Side-chain replacements in a minibinder against an ECF sigma factor

The target is an RNA polymerase sigma-70 factor (ECF subfamily) from Sphingobacterium.

Target sequence: MDYNYFEDFKAGNQRVLEFCIQQNRSSLLFFAYKFIRDETVCEEIVADSFFKLWQHRARMTDLSHIQYFLFKTTKNACLNHIEKEKSSPFVYHGLEGIDQQDDRNIQFDMIYAEFIQLLCAELDKLPTQQAQIFRLSYLEGYSTEEICTLLNTTANNVFYAKSKVLSHLRQRFGRNDMLLALFLAPYLFQHL

Starting binder: SEKKKALMEATILGIFDIFRAKGTGDPEKIRETLEELAEKLKDYTDDPEVLQKVMDFFEWVANR

Predicted structure:
């Protein structure tokens, strides 16, 4: 559906906000988890980012601006959380330097998050356990042994699921060079 | 494993750099980017086989 949600969003349509959350929440959580390995903290940060987006909705210029706002707000909140954990809340000078490099990186973080959204959407089309095995291996870095323990399954089943899902996704992403490159990159390091 | 994670992140950022260079339409920019990536990867690994493997991948990306 190519409906432009931007005008309805600015008008305060709560249903469009709910759709925006459904479309972006998973990628923002994955993004936050790269900084903070605490699922509860990530969920709080991402929820707060959507709340801030809603408060600032009148200032958004287009849908791309909304996505940029969400990722930048989430990243800033993650970095602030990290500094707070170091018991050094007054070290904002380091964050200022990061902010200059941050704008370039945010644009690429958005592209990577779109890739993760597409990956998760494709995984949702596959048998549940196969998709879960792939998420644990590919997205979260769990070993075959760890996955066997977590899911009460066998190494053969884990290998089979990973192989089936990899074949499907490789074929699905093969028409887009950037998506294929992003998908294949982790496999460079599987045997290191 | 922290070295492996850092190398993974550098590789992903390298993919973006290559596509940015491809977007300029200037083949010289792509070559310059690959040379810069080769130097940058030395900060993440001393293993010439790993460095070559990642650079072979970057060449594949650049030629897509």

All structures here are computed, and so is every judgment of whether a change strengthens, weakens or preserves binding; nothing is measured.

The first round is V50K+R64N. Binder V50 rests against target L192, while R64, at the C-terminus, makes a salt bridge with target D177. The pair is predicted to impair binding severely, and the variant has no reliable placement on the target. Either a charge at a hydrophobic contact or the loss of the ion pair could be responsible.

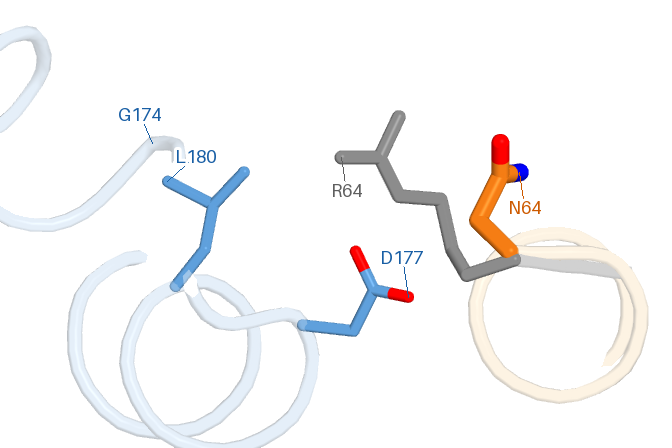
R64N, overlaid on the earlier design's pose, near target G174, D177 and L180, with the old side chain gray, the new one orange and target residues blue. Dashes in these pictures mark polar contacts in a single prediction; the discussion ignores those that don't recur across predictions.

Next comes M8L, in the binder's first helix, where methionine lies against target A185, P186 and F189. This is a predicted gain, and it becomes the working design. Leucine keeps the same three partners, so the contacts do not explain the difference, though a less flexible side chain may cost less to fix in place.

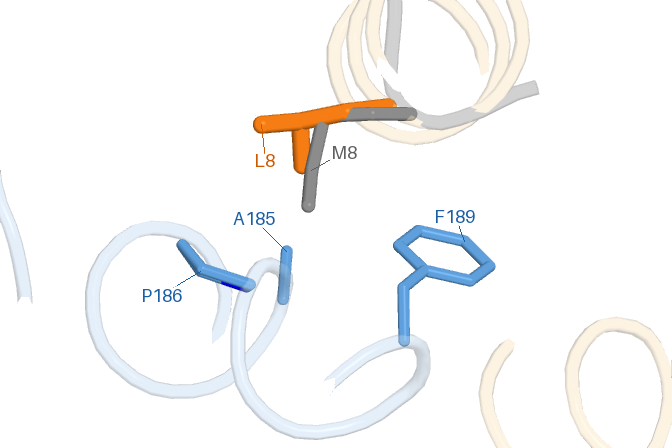
M8L with target A185, P186 and F189.

V54I adds one carbon to a valine in the third helix that touches target F189. The variant is inferior by the score and is set aside. Isoleucine still meets F189, but binder K4 loses both its packing and its backbone hydrogen bond there. The extra bulk may shift how the phenylalanine sits between the helices.

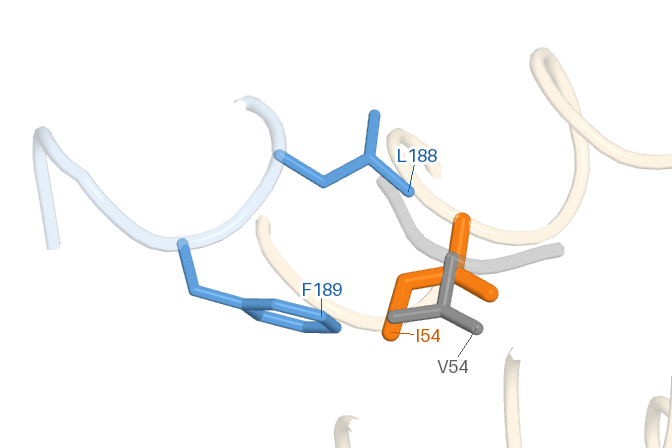
V54I beside target L188 and F189.

R64A removes the arginine paired with target D177, this time with no other change. The result is a large predicted loss, with no dependable model of the complex. That points to the salt bridge, along with the arginine's packing, as an anchor for this end of the interface.

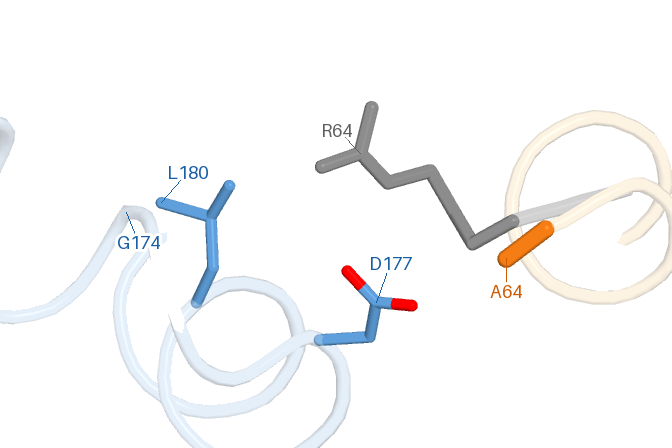
R64A, overlaid on the earlier design's pose, with target G174, D177 and L180.

K4A shortens a lysine that, in the working design, lies along target F189 and L192 and hydrogen-bonds to the backbone of both. Predicted binding falls sharply, and the binder's position becomes uncertain. Alanine has neither the reach nor the amino group to hold the target's C-terminal tail, which probably accounts for it.

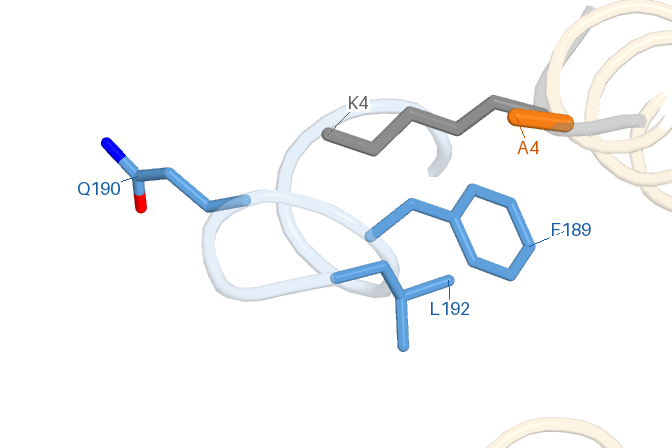
K4A, overlaid on the earlier design's pose, with target F189, Q190 and L192.

R20P+K53E changes two binder residues that at this stage only graze the target, R20 at F108 and K53 at L188. The pair is far inferior by the score and yields no trustworthy complex. Proline could distort the first helix, and glutamate reverses a charge near the target's tail, but the round cannot separate these effects.

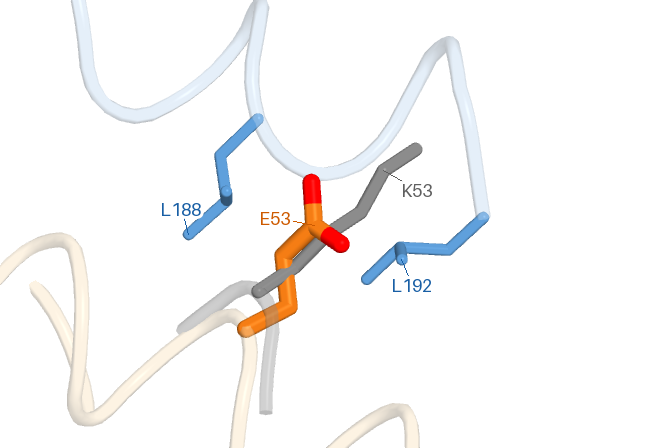
K53E near target L188 and L192.

T11Q replaces a small first-helix residue that sits against target F189. It is predicted to impair binding greatly, leaving the docking unresolved. Glutamine is probably too long and polar for a spot where binder L7, L8 and V54 also gather around the same ring.

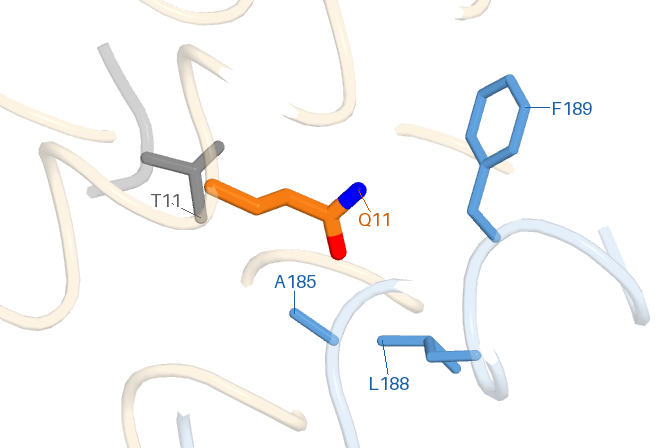
T11Q with target A185, L188 and F189.

In F19Y+K53Q, the phenylalanine starts out against target D177 and M178, and the lysine brushes target L188. A large predicted loss follows, with no convincing bound arrangement. The new hydroxyl may be awkward to accommodate, or the lysine may matter more than its light contact suggests, since both variants lacking it fare badly. Neither changes it alone.

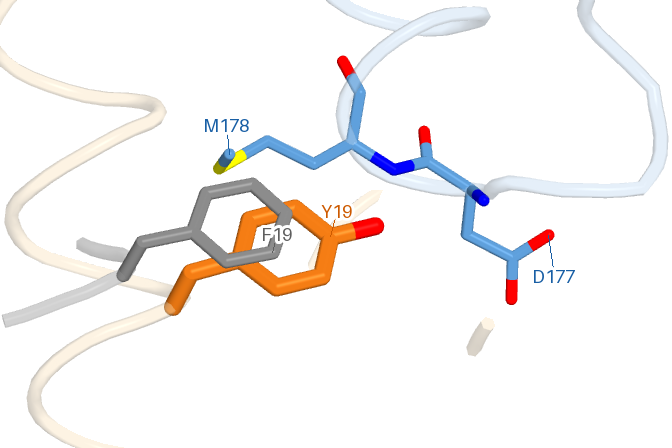
F19Y against target D177 and M178.

R64H puts an imidazole in place of the arginine that bridges to target D177. This is much inferior by the score, and the binder finds no settled position. Histidine is shorter and mostly uncharged at neutral pH, so, like asparagine and alanine, it would be a poor substitute in an ion pair.

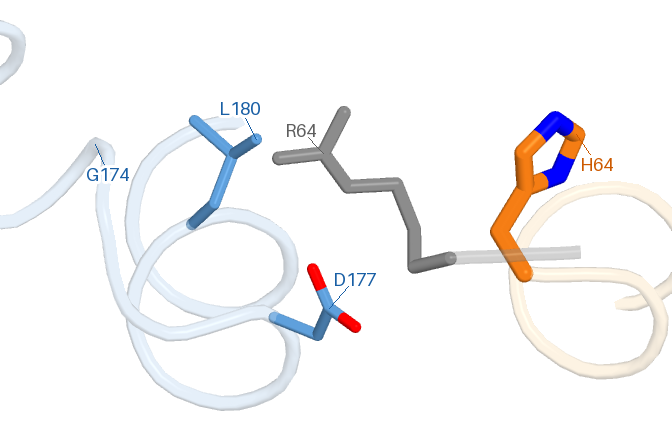
R64H near target G174, D177 and L180.

L7G+F57L shrinks two hydrophobic binder residues: L7 touches target F189, and F57 covers target A181, A185 and L188. Together they are predicted to impair binding heavily, and no reliable complex emerges. Both give up packing surface, and glycine also tends to destabilize helices, so either could contribute.

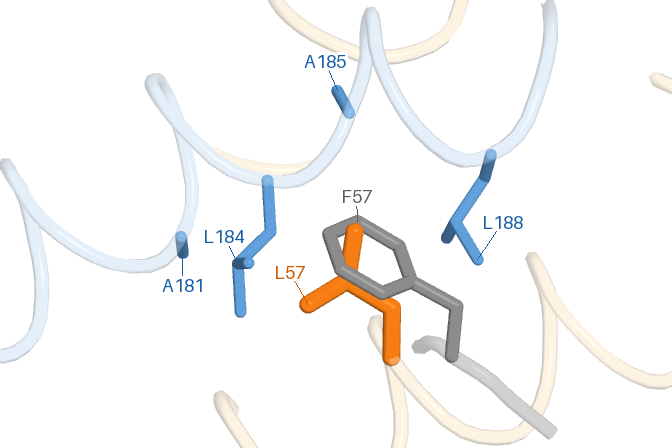
F57L over target A181, L184, A185 and L188.

L13Y alters a first-helix leucine that has no consistent contact with the target. It is predicted to improve binding and joins M8L in the working design. The tyrosine ring lies against target F108, its hydroxyl hydrogen-bonds to target D109, and binder F16 picks up target Y112. An aromatic side chain with a polar tip seems well suited to a surface where a phenylalanine adjoins an aspartate.

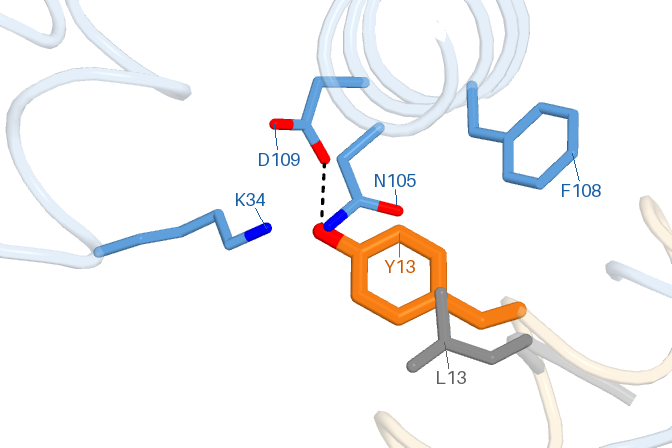
L13Y with target K34, N105, F108 and D109.

L7Y+F57M changes the leucine on target F189 and the phenylalanine over target A181, A185 and L188. The outcome is a steep predicted loss, without a credible docked structure. Tyrosine may crowd F189, or flexible methionine may cover the alanines less well than a flat ring does; the two causes remain entangled.

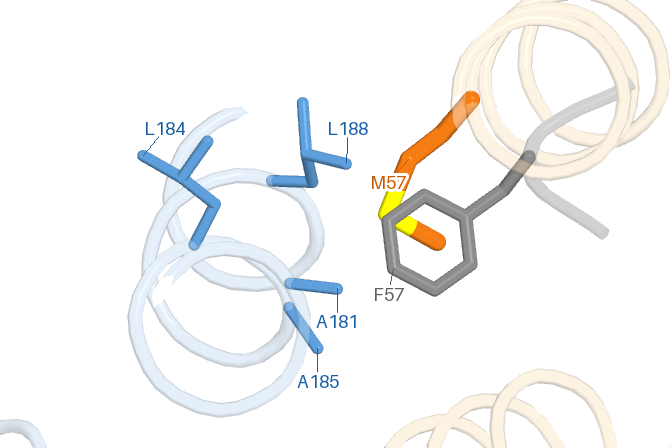
F57M over target A181, L184, A185 and L188.

Y13P exchanges the tyrosine that meets target F108 and D109 for proline. By the score it is far inferior, and its placement is uncertain. Besides giving up the ring and hydroxyl, proline lacks the backbone NH needed in mid-helix, so it probably disturbs the helix bearing much of the interface.

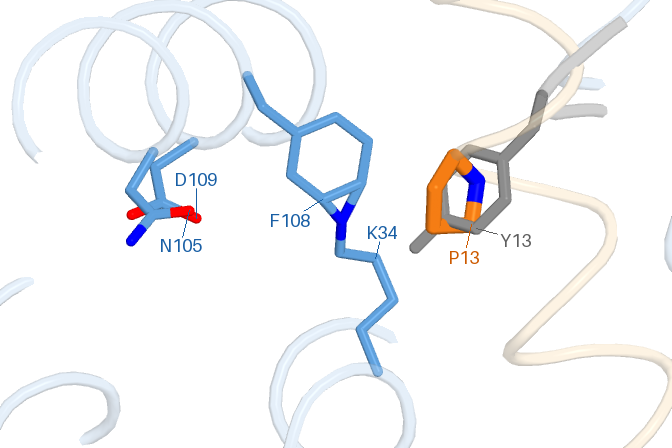
Y13P with target K34, N105, F108 and D109.

E9Y+D17S replaces two acidic binder residues with only glancing contacts, E9 at target K34 and D17 at target F108. This is a large predicted loss. A complex is still modelled, in which Y9 leans on K34 and S17 has no lasting partner. Binder I12 gains target F108 and binder F57 gains target L184, but Y13 loses its hydrogen bond to target D109. That bond, or the two negative charges, may be worth more than the added packing.

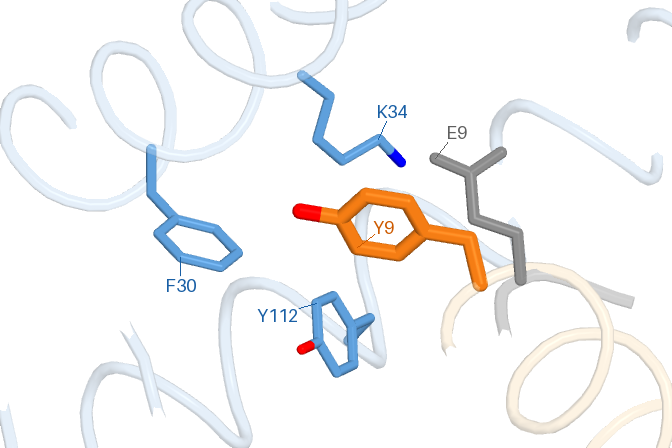
E9Y near target F30, K34 and Y112.

F57W enlarges the ring that sits on target A181, A185 and L188. It is predicted to impair binding drastically, with no well-defined complex. Because it is the only replacement, position 57 is implicated directly, and the two fused rings are likely too broad for the space against this target helix.

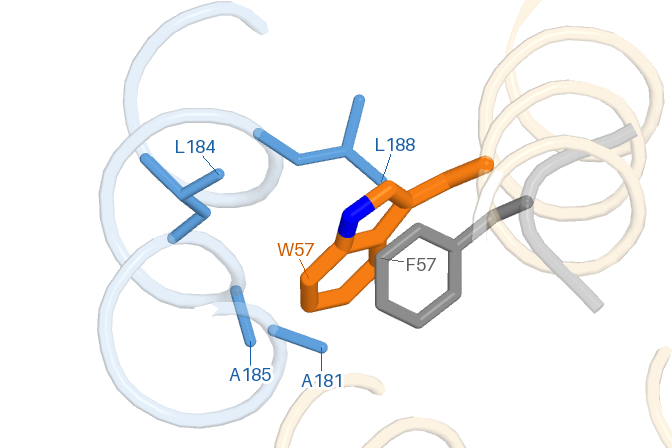
F57W over target A181, L184, A185 and L188.

D17E+F57Y lengthens the aspartate that skims target F108 and adds a hydroxyl to the ring on target A181, A185 and L188. The pair is superior by the score, and both enter the working design. E17 makes a salt bridge with target R104 and packs against F108. Y57 keeps the old contacts, adds target L184 and hydrogen-bonds to the backbone of A181. Each seems to reach a polar partner with little extra bulk, though neither can be credited alone.

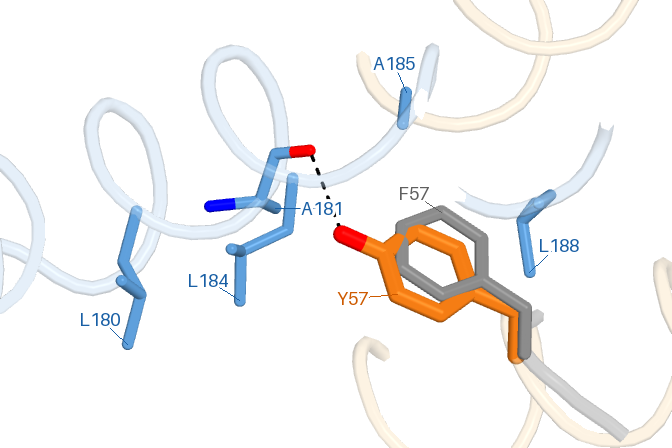
F57Y with target L180, A181, L184, A185 and L188.

T11Y+Y13Q changes the threonine against target F189 and the tyrosine that now touches target N105, F108 and D109, with a hydrogen bond to D109. Predicted binding drops a long way, and the docking is unreliable. Tyrosine at 11 may overfill the site, as glutamine seemed to, while Q13 gives up the aromatic packing.

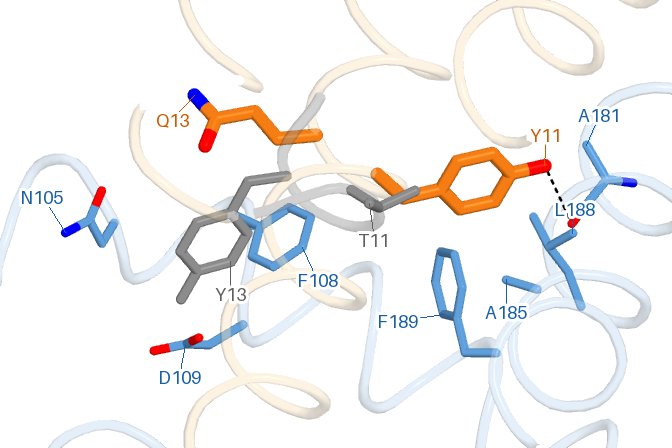
T11Y and Y13Q with target N105, F108, D109, A181, A185, L188 and F189.

L8Y+E17M replaces the leucine on target A185, P186 and F189 and the glutamate paired with target R104. The variant is far inferior by the score and is dropped. Y8 keeps the same partners, but M17 makes no stable contact, so the salt bridge disappears. Binder Y13, R20 and W60 lose target N105, R104 and A181 respectively, while binder I12 and V61 gain target L182 and A181. This reshuffling suggests a shift in seating, which could come from the larger ring, the lost ion pair or both.

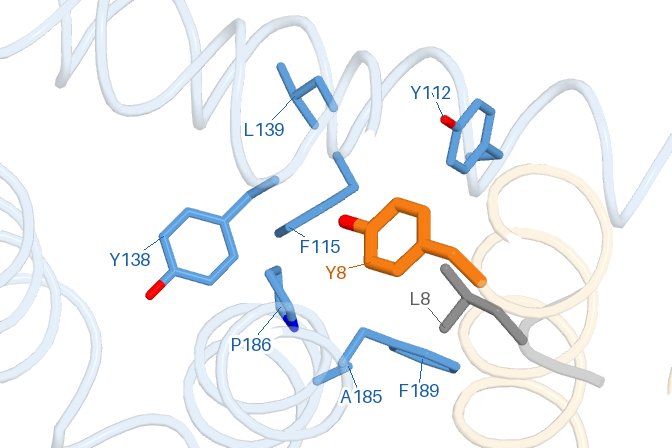
L8Y among target Y112, F115, Y138, L139, A185, P186 and F189.

The best design overall carries M8L+L13Y+D17E+F57Y. It represents a large predicted gain over the start, and its interface is modelled with confidence.

Final binder: SEKKKALLEATIYGIFEIFRAKGTGDPEKIRETLEELAEKLKDYTDDPEVLQKVMDYFEWVANR

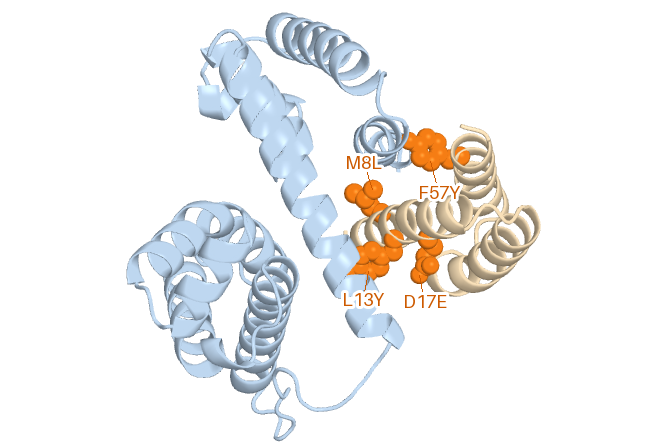
The whole final complex, with the target pale blue, the binder pale orange and side chains that differ from the start as orange spheres.

The predictions favor a closely fitted, mostly hydrophobic face against the target's C-terminal helix. Target F189 is surrounded by binder L7, L8, T11 and V54, with leucine preferred to methionine at 8, compact threonine at 11, and valine preferred to isoleucine at 54. Position 57 appears to suit a single aromatic ring over target A181 and A185, with tyrosine also reaching the backbone. Binder I12, I15, F16, F19 and W60 complete the nonpolar surface, although none was varied alone.

Around that surface, the models favor long polar side chains with specific partners: binder K4 for the backbone of target F189, R64 for target D177, and Y13 for target F108 and D109. Binder E9 and E17 pair with target K34 and R104, and binder K53 bonds to the backbone of target L188, though the evidence for these three comes from paired replacements. The computed results argue against giving up K4 or R64, putting proline into the first helix, adding bulk at 11 or 54, and placing tryptophan at 57.